Nanobody mutations at a charged and aromatic patch of nucleoside 2-deoxyribosyltransferase

A surface that mixes positive, negative and aromatic side chains makes competing demands on a binder. Charged groups need polar partners to replace the water they lose, while rings are suited by close nonpolar contact. Here a nanobody (VHH) faces such a patch on a bacterial nucleoside 2-deoxyribosyltransferase. All structures and binding effects described here are predicted by computation, not measured.

Target sequence: MRYYIAYKFLDSDKEILKKRLGIISDMIEETGNTAFIFYRDTQNRGAISTPTDQIIRQAFIEVKKSDIIVAFIESGEKSEGMLLEVGYAKALGKKLVLLIRKWIDLRFLRALADEIIEFDTIEDMEIKKQLQFVITHQLIKY

Starting nanobody: EVQLVESGGGLVQAGGSLRLSCVASGITISNKEMAWYRQPPGNERDWVATIYGSSTYYADSVKGRFTVSRDNAKNTLYLQMNSLEPEDTATYYCWDYNPGIWGQGTLVTVSS

Structure prediction before any mutation:
């Protein structure tokens, strides 16, 4: 199955964010599935100079191609792009896995999630176990 | 080098109060996301409270009893703990999510 990873890019520490997204991608790909990360897997690599309407339209194409959306939420600040991507995915009937830090409430996203995994740090082996369990046993259940 | 040093832990009777401090060096904590976590003896680390900008957030188990705050001039994070219960017994840690730095911890013991 193909997993679209939604995340907040603007105003993030890019190097820390990229490392964390790589960790999530590796967790998914170890199960024999494919992970998509917009900044890594597009030809533009998330270039800031790209017009905003082109970025969101390309993101919607990739969301439509994906089977499951993983929203990675590590900040209490809202991301317009991520919220649009999740809203589009849910309208298409895609499953939502929410990777969210414990203190972040984001009431509507939590209500829309098919699976919620709360974390303190994404490097925790317990989080890897929970995500891979969701991938192999619960979320992809037929 | 970023360091977080907690202090103010100790032995307190149930119903008492205690104020923890976390002094940061090598980083400025104003407007940053900062948090308190606790690890009860023999258990996993639990989230307690977060301060982010001017907003504060609390675990349900401490809401109304604990208050997180910071003093930007002293580069210090605080946790005011009121109406302490034996279940609050833990090592309390200061946490800086970006880049992911823990303090050394300060032990709080609440006796019945």
């Amino acid at each position: 199955m193909r997993y679209y990873i939604a995340y907040k890019f603007l105003d993030s520490d890019k190097e820390i964010l990229k490392k964390r997204l790589g960790i999530i991608s590796d967790m998914i790909e170890e199960t024999g599935n494919t992970a998509f990360i917009f900044y890594r897997d597009t030809q533009n690599r998330g270039a800031i100079s790209t017009p905003t309407d082109q970025i969101i339209r390309q993101a919607f194409i990739e969301v439509k191609k994906s089977d499951i959306i993983v929203a990675f939420i590590e900040s209490g600040e809202k991301s317009e792009g991520m919220l649009l991507e999740v809203g589009y995915a849910k309208a298409l009937g895609k499953k939502l896995v929410l990777l969210i830090r414990k203190w972040i409430d984001l009431r509507f996203l939590r209500a829309l999630a098919d699976e919620i995994i709360e974390f303190d740090t994404i490097e925790d082996m317990e989080i890897k176990k929970q995500l891979q369990f969701v991938i192999t046993h619960q979320l992809i259940k037929y | 080098e970023v360091q977080l040093v907690e202090s103010g832990g100790g032995l307190v009777q149930a119903g008492g109060s205690l104020r923890l401090s976390c002094v940061a060096s090598g980083i400025t904590i104003s407007n940053k996301e900062m948090a308190w976590y606790r690890q009860p003896p023999g258990n996993e680390r639990d989230w307690v409270a977060t301060i982010y900008g001017s907003s504060t957030y609390y675990a349900d188990s401490v809401k109304g009893r604990f208050t997180v705050s910071r003093d930007n001039a002293k580069n210090t994070l605080y946790l005011q703990m009121n109406s302490l219960e034996p279940e609050d017994t833990a090592t309390y840690y200061c946490w800086d999510y970006n880049p992911g730095i823990w303090g050394q911890g300060t032990l709080v013991t609440v006796s019945s």

Numbering is sequential along each chain, with no antibody scheme. In the starting model, binder Glu33 in CDR1 forms a salt bridge with target Arg101 and a hydrogen bond to target Trp103. It also rests against that tryptophan, as do the binder's Trp47, Thr50 and Tyr57. In CDR3, Tyr97 and Asn98 engage target Arg20, while framework Tyr37 hydrogen-bonds to target Asp120. Each candidate adds a mutation to the working design, the best sequence so far, and is compared with it.

Y97F, in CDR3, scores below the working design. Binder Tyr97 hydrogen-bonds to target Arg20 and Glu74 and lies against both, as well as Arg101. Phenylalanine keeps the ring but lacks the hydroxyl, and the candidate cannot be placed reliably on the target. This suggests that the hydroxyl matters among these charged neighbours.

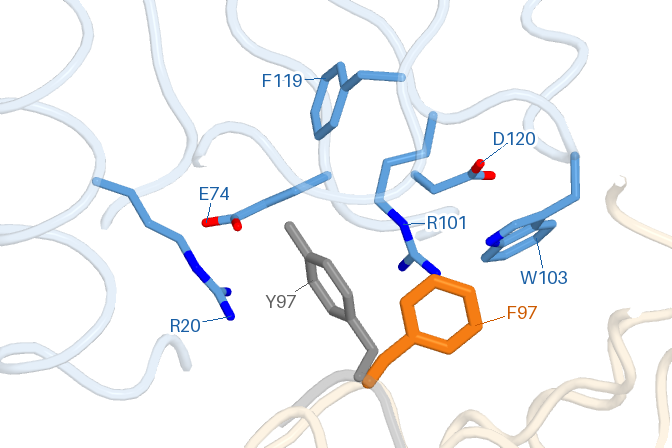
Y97F overlaid on the earlier pose, with the old side chain gray, the new one orange, and target residues including Arg20, Glu74 and Arg101 blue. The close-ups each come from a single predicted structure, whose polar contacts are dashed; the text counts only contacts that most of the models share.

P99A, also in CDR3, scores below the working design. Binder Pro99 only grazes target Ile16 and Arg20, yet the alanine version has no dependable pose. Such light contacts do not explain the result.

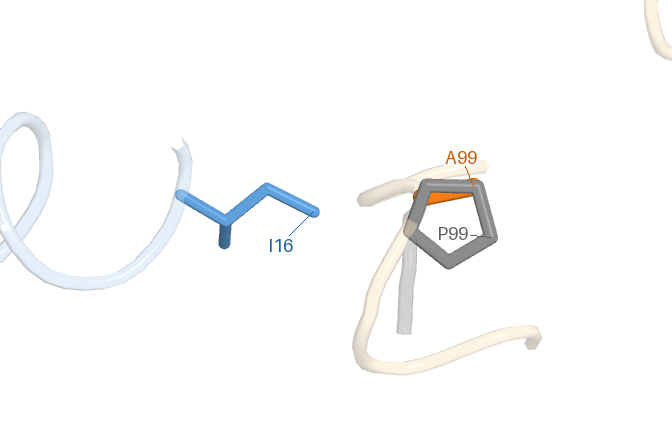
P99A beside target Ile16.

With N98Y, the candidate scores below the working design. Binder Asn98 hydrogen-bonds to target Arg20, and with tyrosine the predicted placement becomes uncertain. A bulky ring may be unable to reproduce that short polar link.

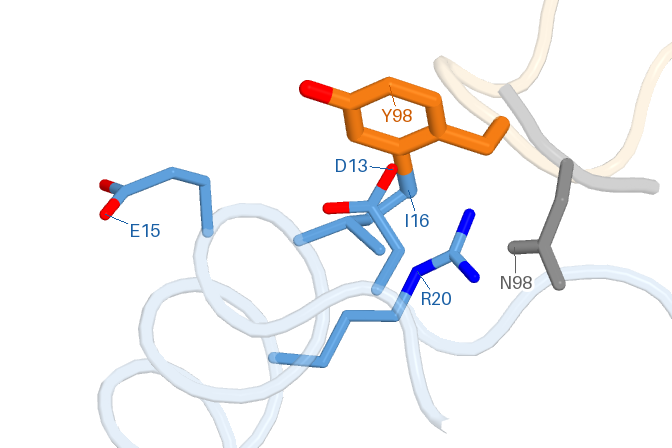
N98Y with target Asp13, Glu15, Ile16 and Arg20.

N98T puts a smaller residue at the same position and scores below the working design. It gives no trustworthy pose in which to look for the bond to target Arg20. Since threonine is small and polar, the particular reach and geometry of asparagine probably count for more than size alone.

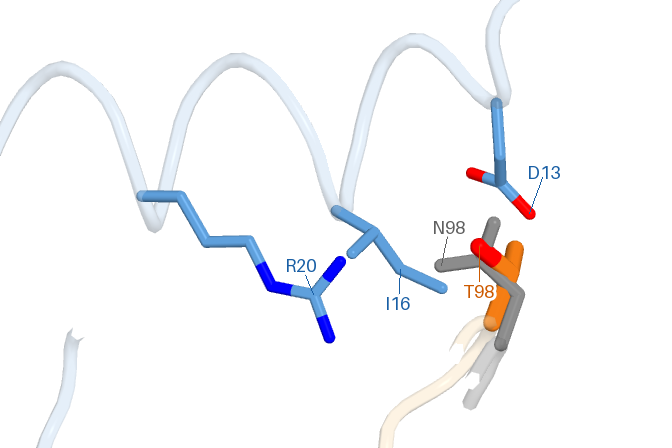
N98T with target Asp13, Ile16 and Arg20.

Y52N, in CDR2, scores about level with the working design and is not kept. Binder Tyr52 leans on target Glu77, whereas asparagine makes no lasting contact. At this stage, the ring's contact with the acidic residue appears to contribute little.

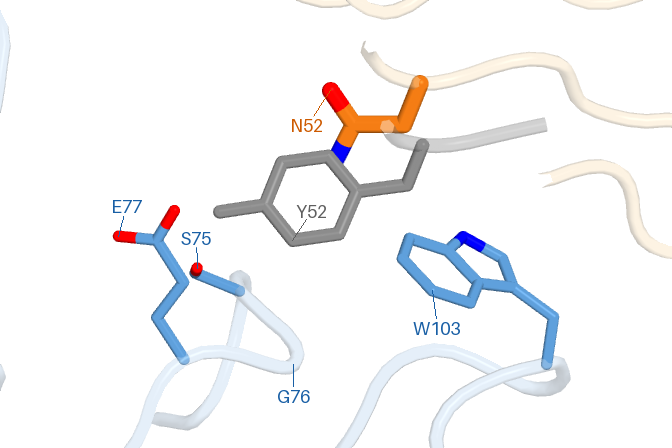
Y52N with target Ser75, Gly76, Glu77 and Trp103.

The Y97N candidate scores below the working design, and its position on the target is unresolved. Asparagine can form hydrogen bonds, but it lacks the length and flat face that tyrosine presents to target Arg20, Glu74 and Arg101. Together with Y97F, this suggests that the position needs both the ring and its polar tip.

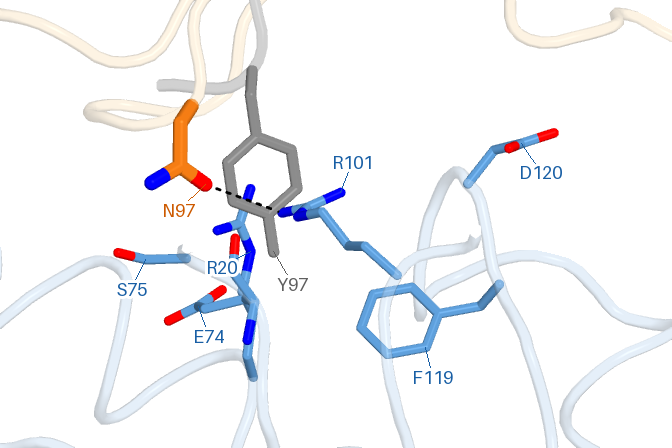
Y97N among target residues including Arg20, Glu74 and Arg101.

E33S, in CDR1, scores below the working design. Binder Glu33 pairs with target Arg101 and hydrogen-bonds to Trp103, while the serine version yields no convincing complex. Short, neutral serine cannot form a salt bridge, which is a likely cause.

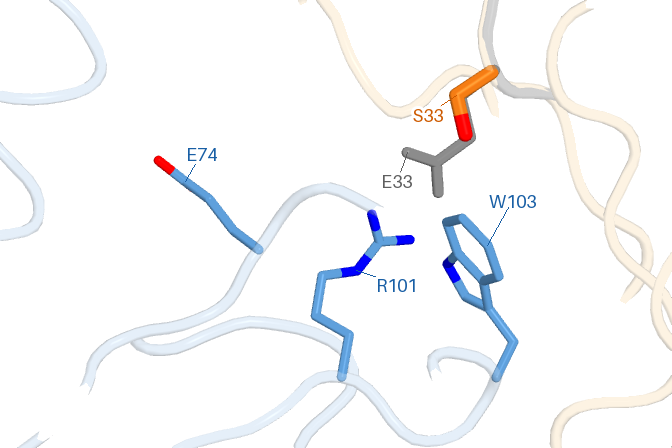
E33S overlaid on the earlier pose, with target Glu74, Arg101 and Trp103.

T50V, in CDR2, scores far above the working design and is carried forward. Threonine and valine both sit against target Trp103 and have nearly the same shape, but valine carries a methyl in place of the hydroxyl. A plausible reading is that a fully nonpolar surface suits the indole ring and avoids the cost of shielding a hydroxyl from water. Elsewhere, the binder's framework Asp46 gains a salt bridge with target Lys102, and binder Glu33 loses its hydrogen bond to target Trp103. The benefit may therefore come partly from a wider adjustment of the interface.

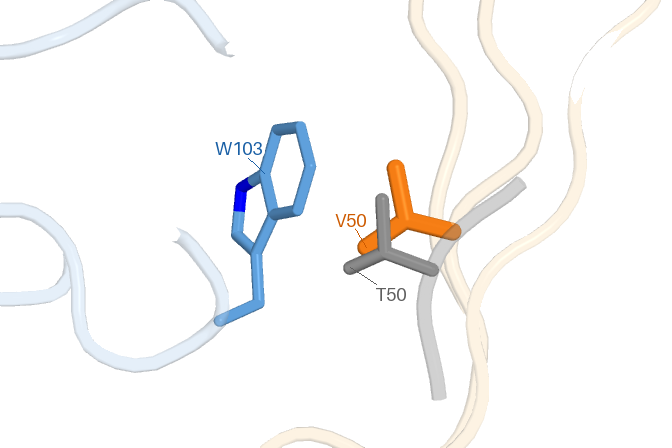
T50V beside target Trp103.

Y97F, now on the Val50 background, scores far below the working design. The tyrosine still hydrogen-bonds to target Arg20 and Glu74, and phenylalanine again leaves the placement in doubt. The change in CDR2 does not seem to make this hydroxyl dispensable.

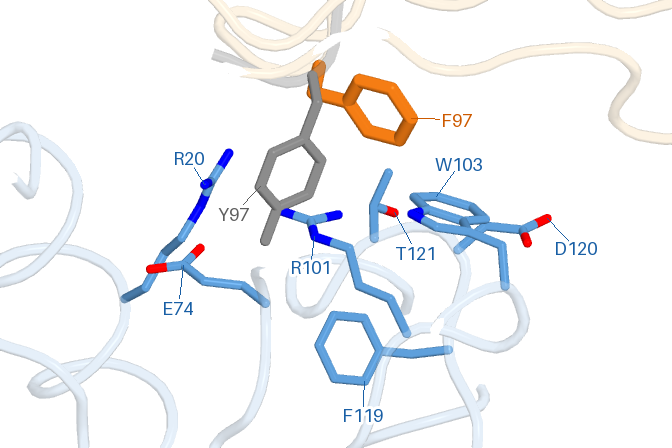
Y97F with target residues including Arg20, Glu74, Arg101 and Trp103.

For W95I, in CDR3, the score falls below that of the working design. Binder Trp95 lies against target Asp120, whereas the smaller isoleucine only brushes Thr121. Binder Tyr97 gains contact with target Trp103, and binder Trp102 with target Thr121. However, binder Glu33 loses its salt bridge with target Arg101, and Tyr97 loses both its packing against target Arg20 and its hydrogen bond to Glu74. The large ring at position 95 may help keep these polar partners aligned.

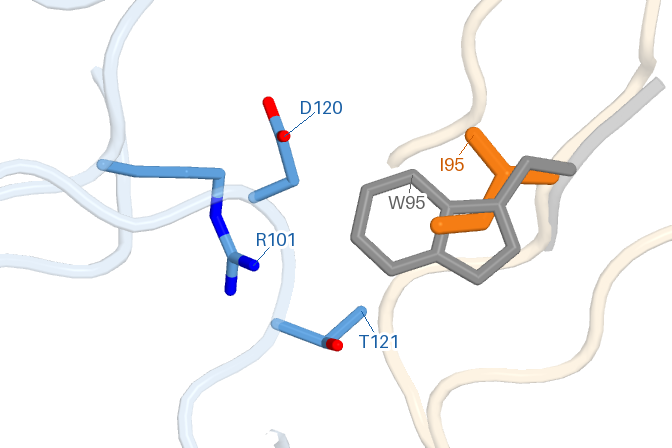
W95I with target Arg101, Asp120 and Thr121.

P99G scores roughly even with the working design, so proline stays. Glycine gives up the faint contacts with target Ile16 and Arg20 at no apparent cost. Neither those contacts nor proline's rigidity looks essential in this background.

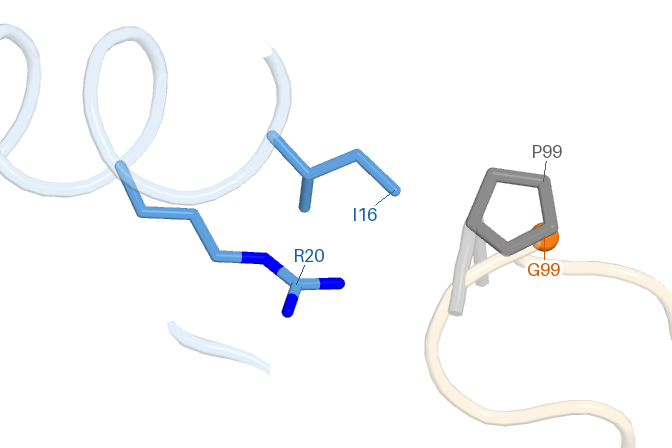
P99G with target Ile16 and Arg20.

P99I scores below the working design. Despite its size, isoleucine finds no steady target contact in place of proline's faint ones, and neighbouring binder Asn98 loses its hydrogen bond to target Arg20. Proline and glycine are both common in turns, so a preference for a particular loop shape could account for the alanine, glycine and isoleucine results together.

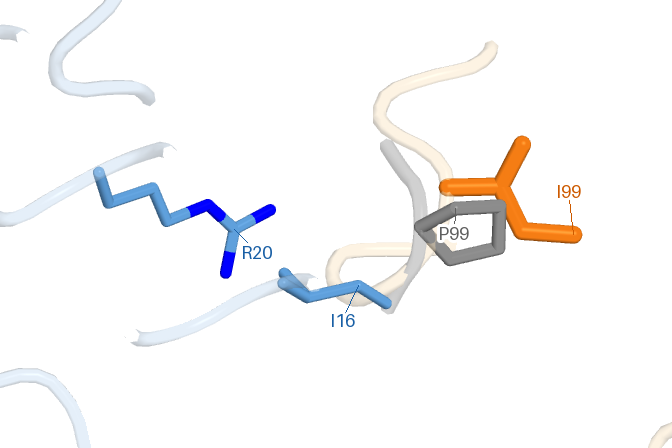
P99I with target Ile16 and Arg20.

With E33N, the score drops far below that of the working design. The glutamate's salt bridge with target Arg101 is no longer possible, and no reliable pose emerges. Asparagine and serine can both hydrogen-bond, so their results point to a need for negative charge, glutamate's longer reach, or both.

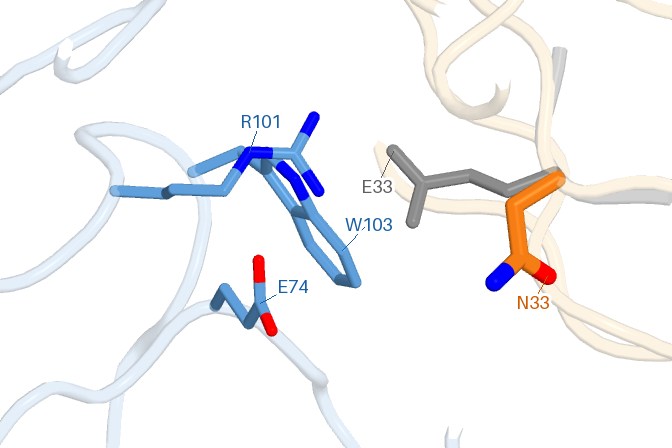
E33N overlaid on the earlier pose, with target Glu74, Arg101 and Trp103.

Y57R, in CDR2, scores above the working design and is kept alongside T50V. Arginine lies against target Trp103, as tyrosine does before the change. Its long chain and flat, positive guanidinium group can suit an electron-rich indole, although a cation–π interaction here is only an inference. Binder Tyr52 also gains contacts with target Gly76 and Trp103, so some of the benefit may be indirect.

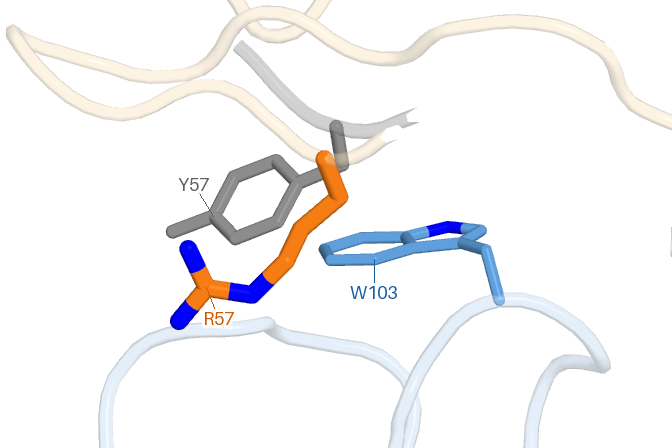
Y57R beside target Trp103.

Y52D scores far below the working design. Binder Tyr52 now rests against target Gly76 and Trp103, and aspartate holds no steady contact. The contrast with the tolerated Y52N may reflect the ring's new role. It may also reflect a negative charge placed near target Glu77. Because both the background and the replacement differ, these explanations cannot be separated.

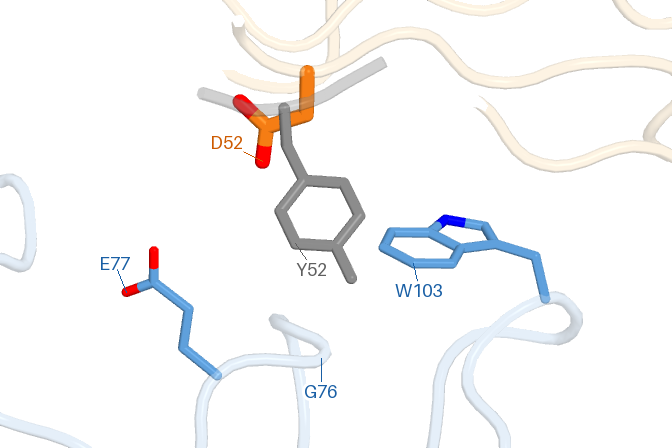
Y52D with target Gly76, Glu77 and Trp103.

Y97F, on the T50V/Y57R background, scores below the working design. This time there is a pose to inspect. Phenylalanine keeps the backbone hydrogen bond to target Arg20 and sits against Arg101 and Trp103, but the side-chain bonds and packing with Arg20 and Glu74 are gone. Binder Glu33 leaves target Arg101 and Trp103 and instead hydrogen-bonds to Ser75 and the backbone of Gly76. The tyrosine hydroxyl thus appears to help organize contacts beyond its own.

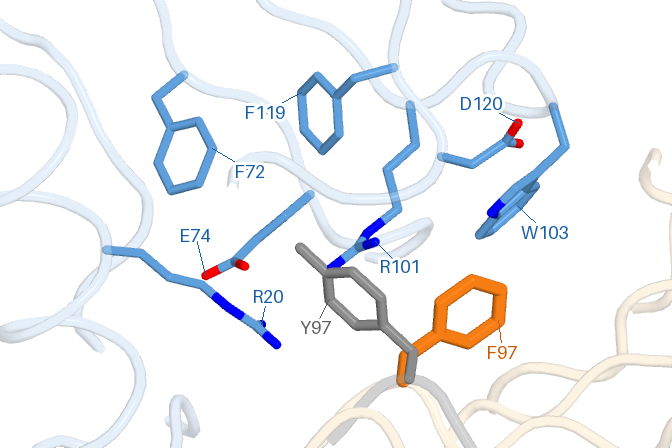
Y97F among target residues including Arg20, Glu74, Arg101 and Trp103.

The best design overall is T50V/Y57R. It scores far above the starting nanobody, and its interface is predicted with moderate confidence.

Final nanobody: EVQLVESGGGLVQAGGSLRLSCVASGITISNKEMAWYRQPPGNERDWVAVIYGSSTRYADSVKGRFTVSRDNAKNTLYLQMNSLEPEDTATYYCWDYNPGIWGQGTLVTVSS

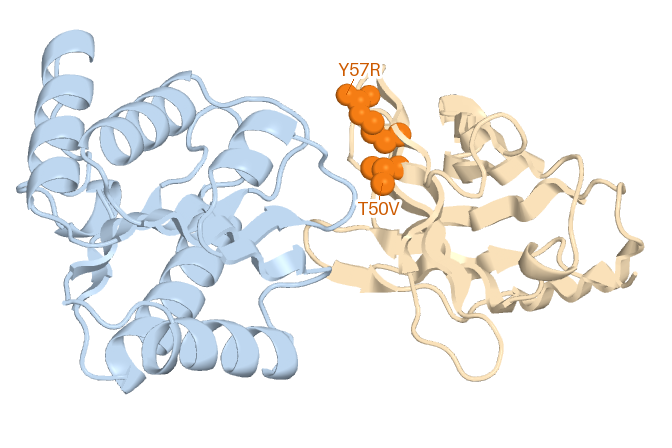
The whole final complex, with the target pale blue, the binder pale orange, and the T50V/Y57R side chains as orange spheres.

The predictions favor a binder that surrounds target Trp103, with nonpolar valine at position 50, arginine at 57, and the rings of Trp47 and Tyr52. Beside this cluster they favor matched polar partners: a long acidic side chain at binder position 33 for target Arg101, tyrosine with its hydroxyl at 97 for target Arg20 and Glu74, and asparagine at 98 for Arg20. A large ring at binder position 95 is preferred against target Asp120. The model also pairs binder Tyr37 with target Asp120 and binder Asp46 with target Lys102, though Asp46 lies near the like charge of Asp120, and no candidate tests the framework positions.

The changes to avoid, on these predictions, are shorter neutral residues at binder position 33, loss of either ring or hydroxyl at 97, tyrosine or threonine at 98, isoleucine at 95, and aspartate at 52. Position 99 tolerates glycine in place of proline, but alanine and isoleucine are disfavored even though the position makes little contact with the target.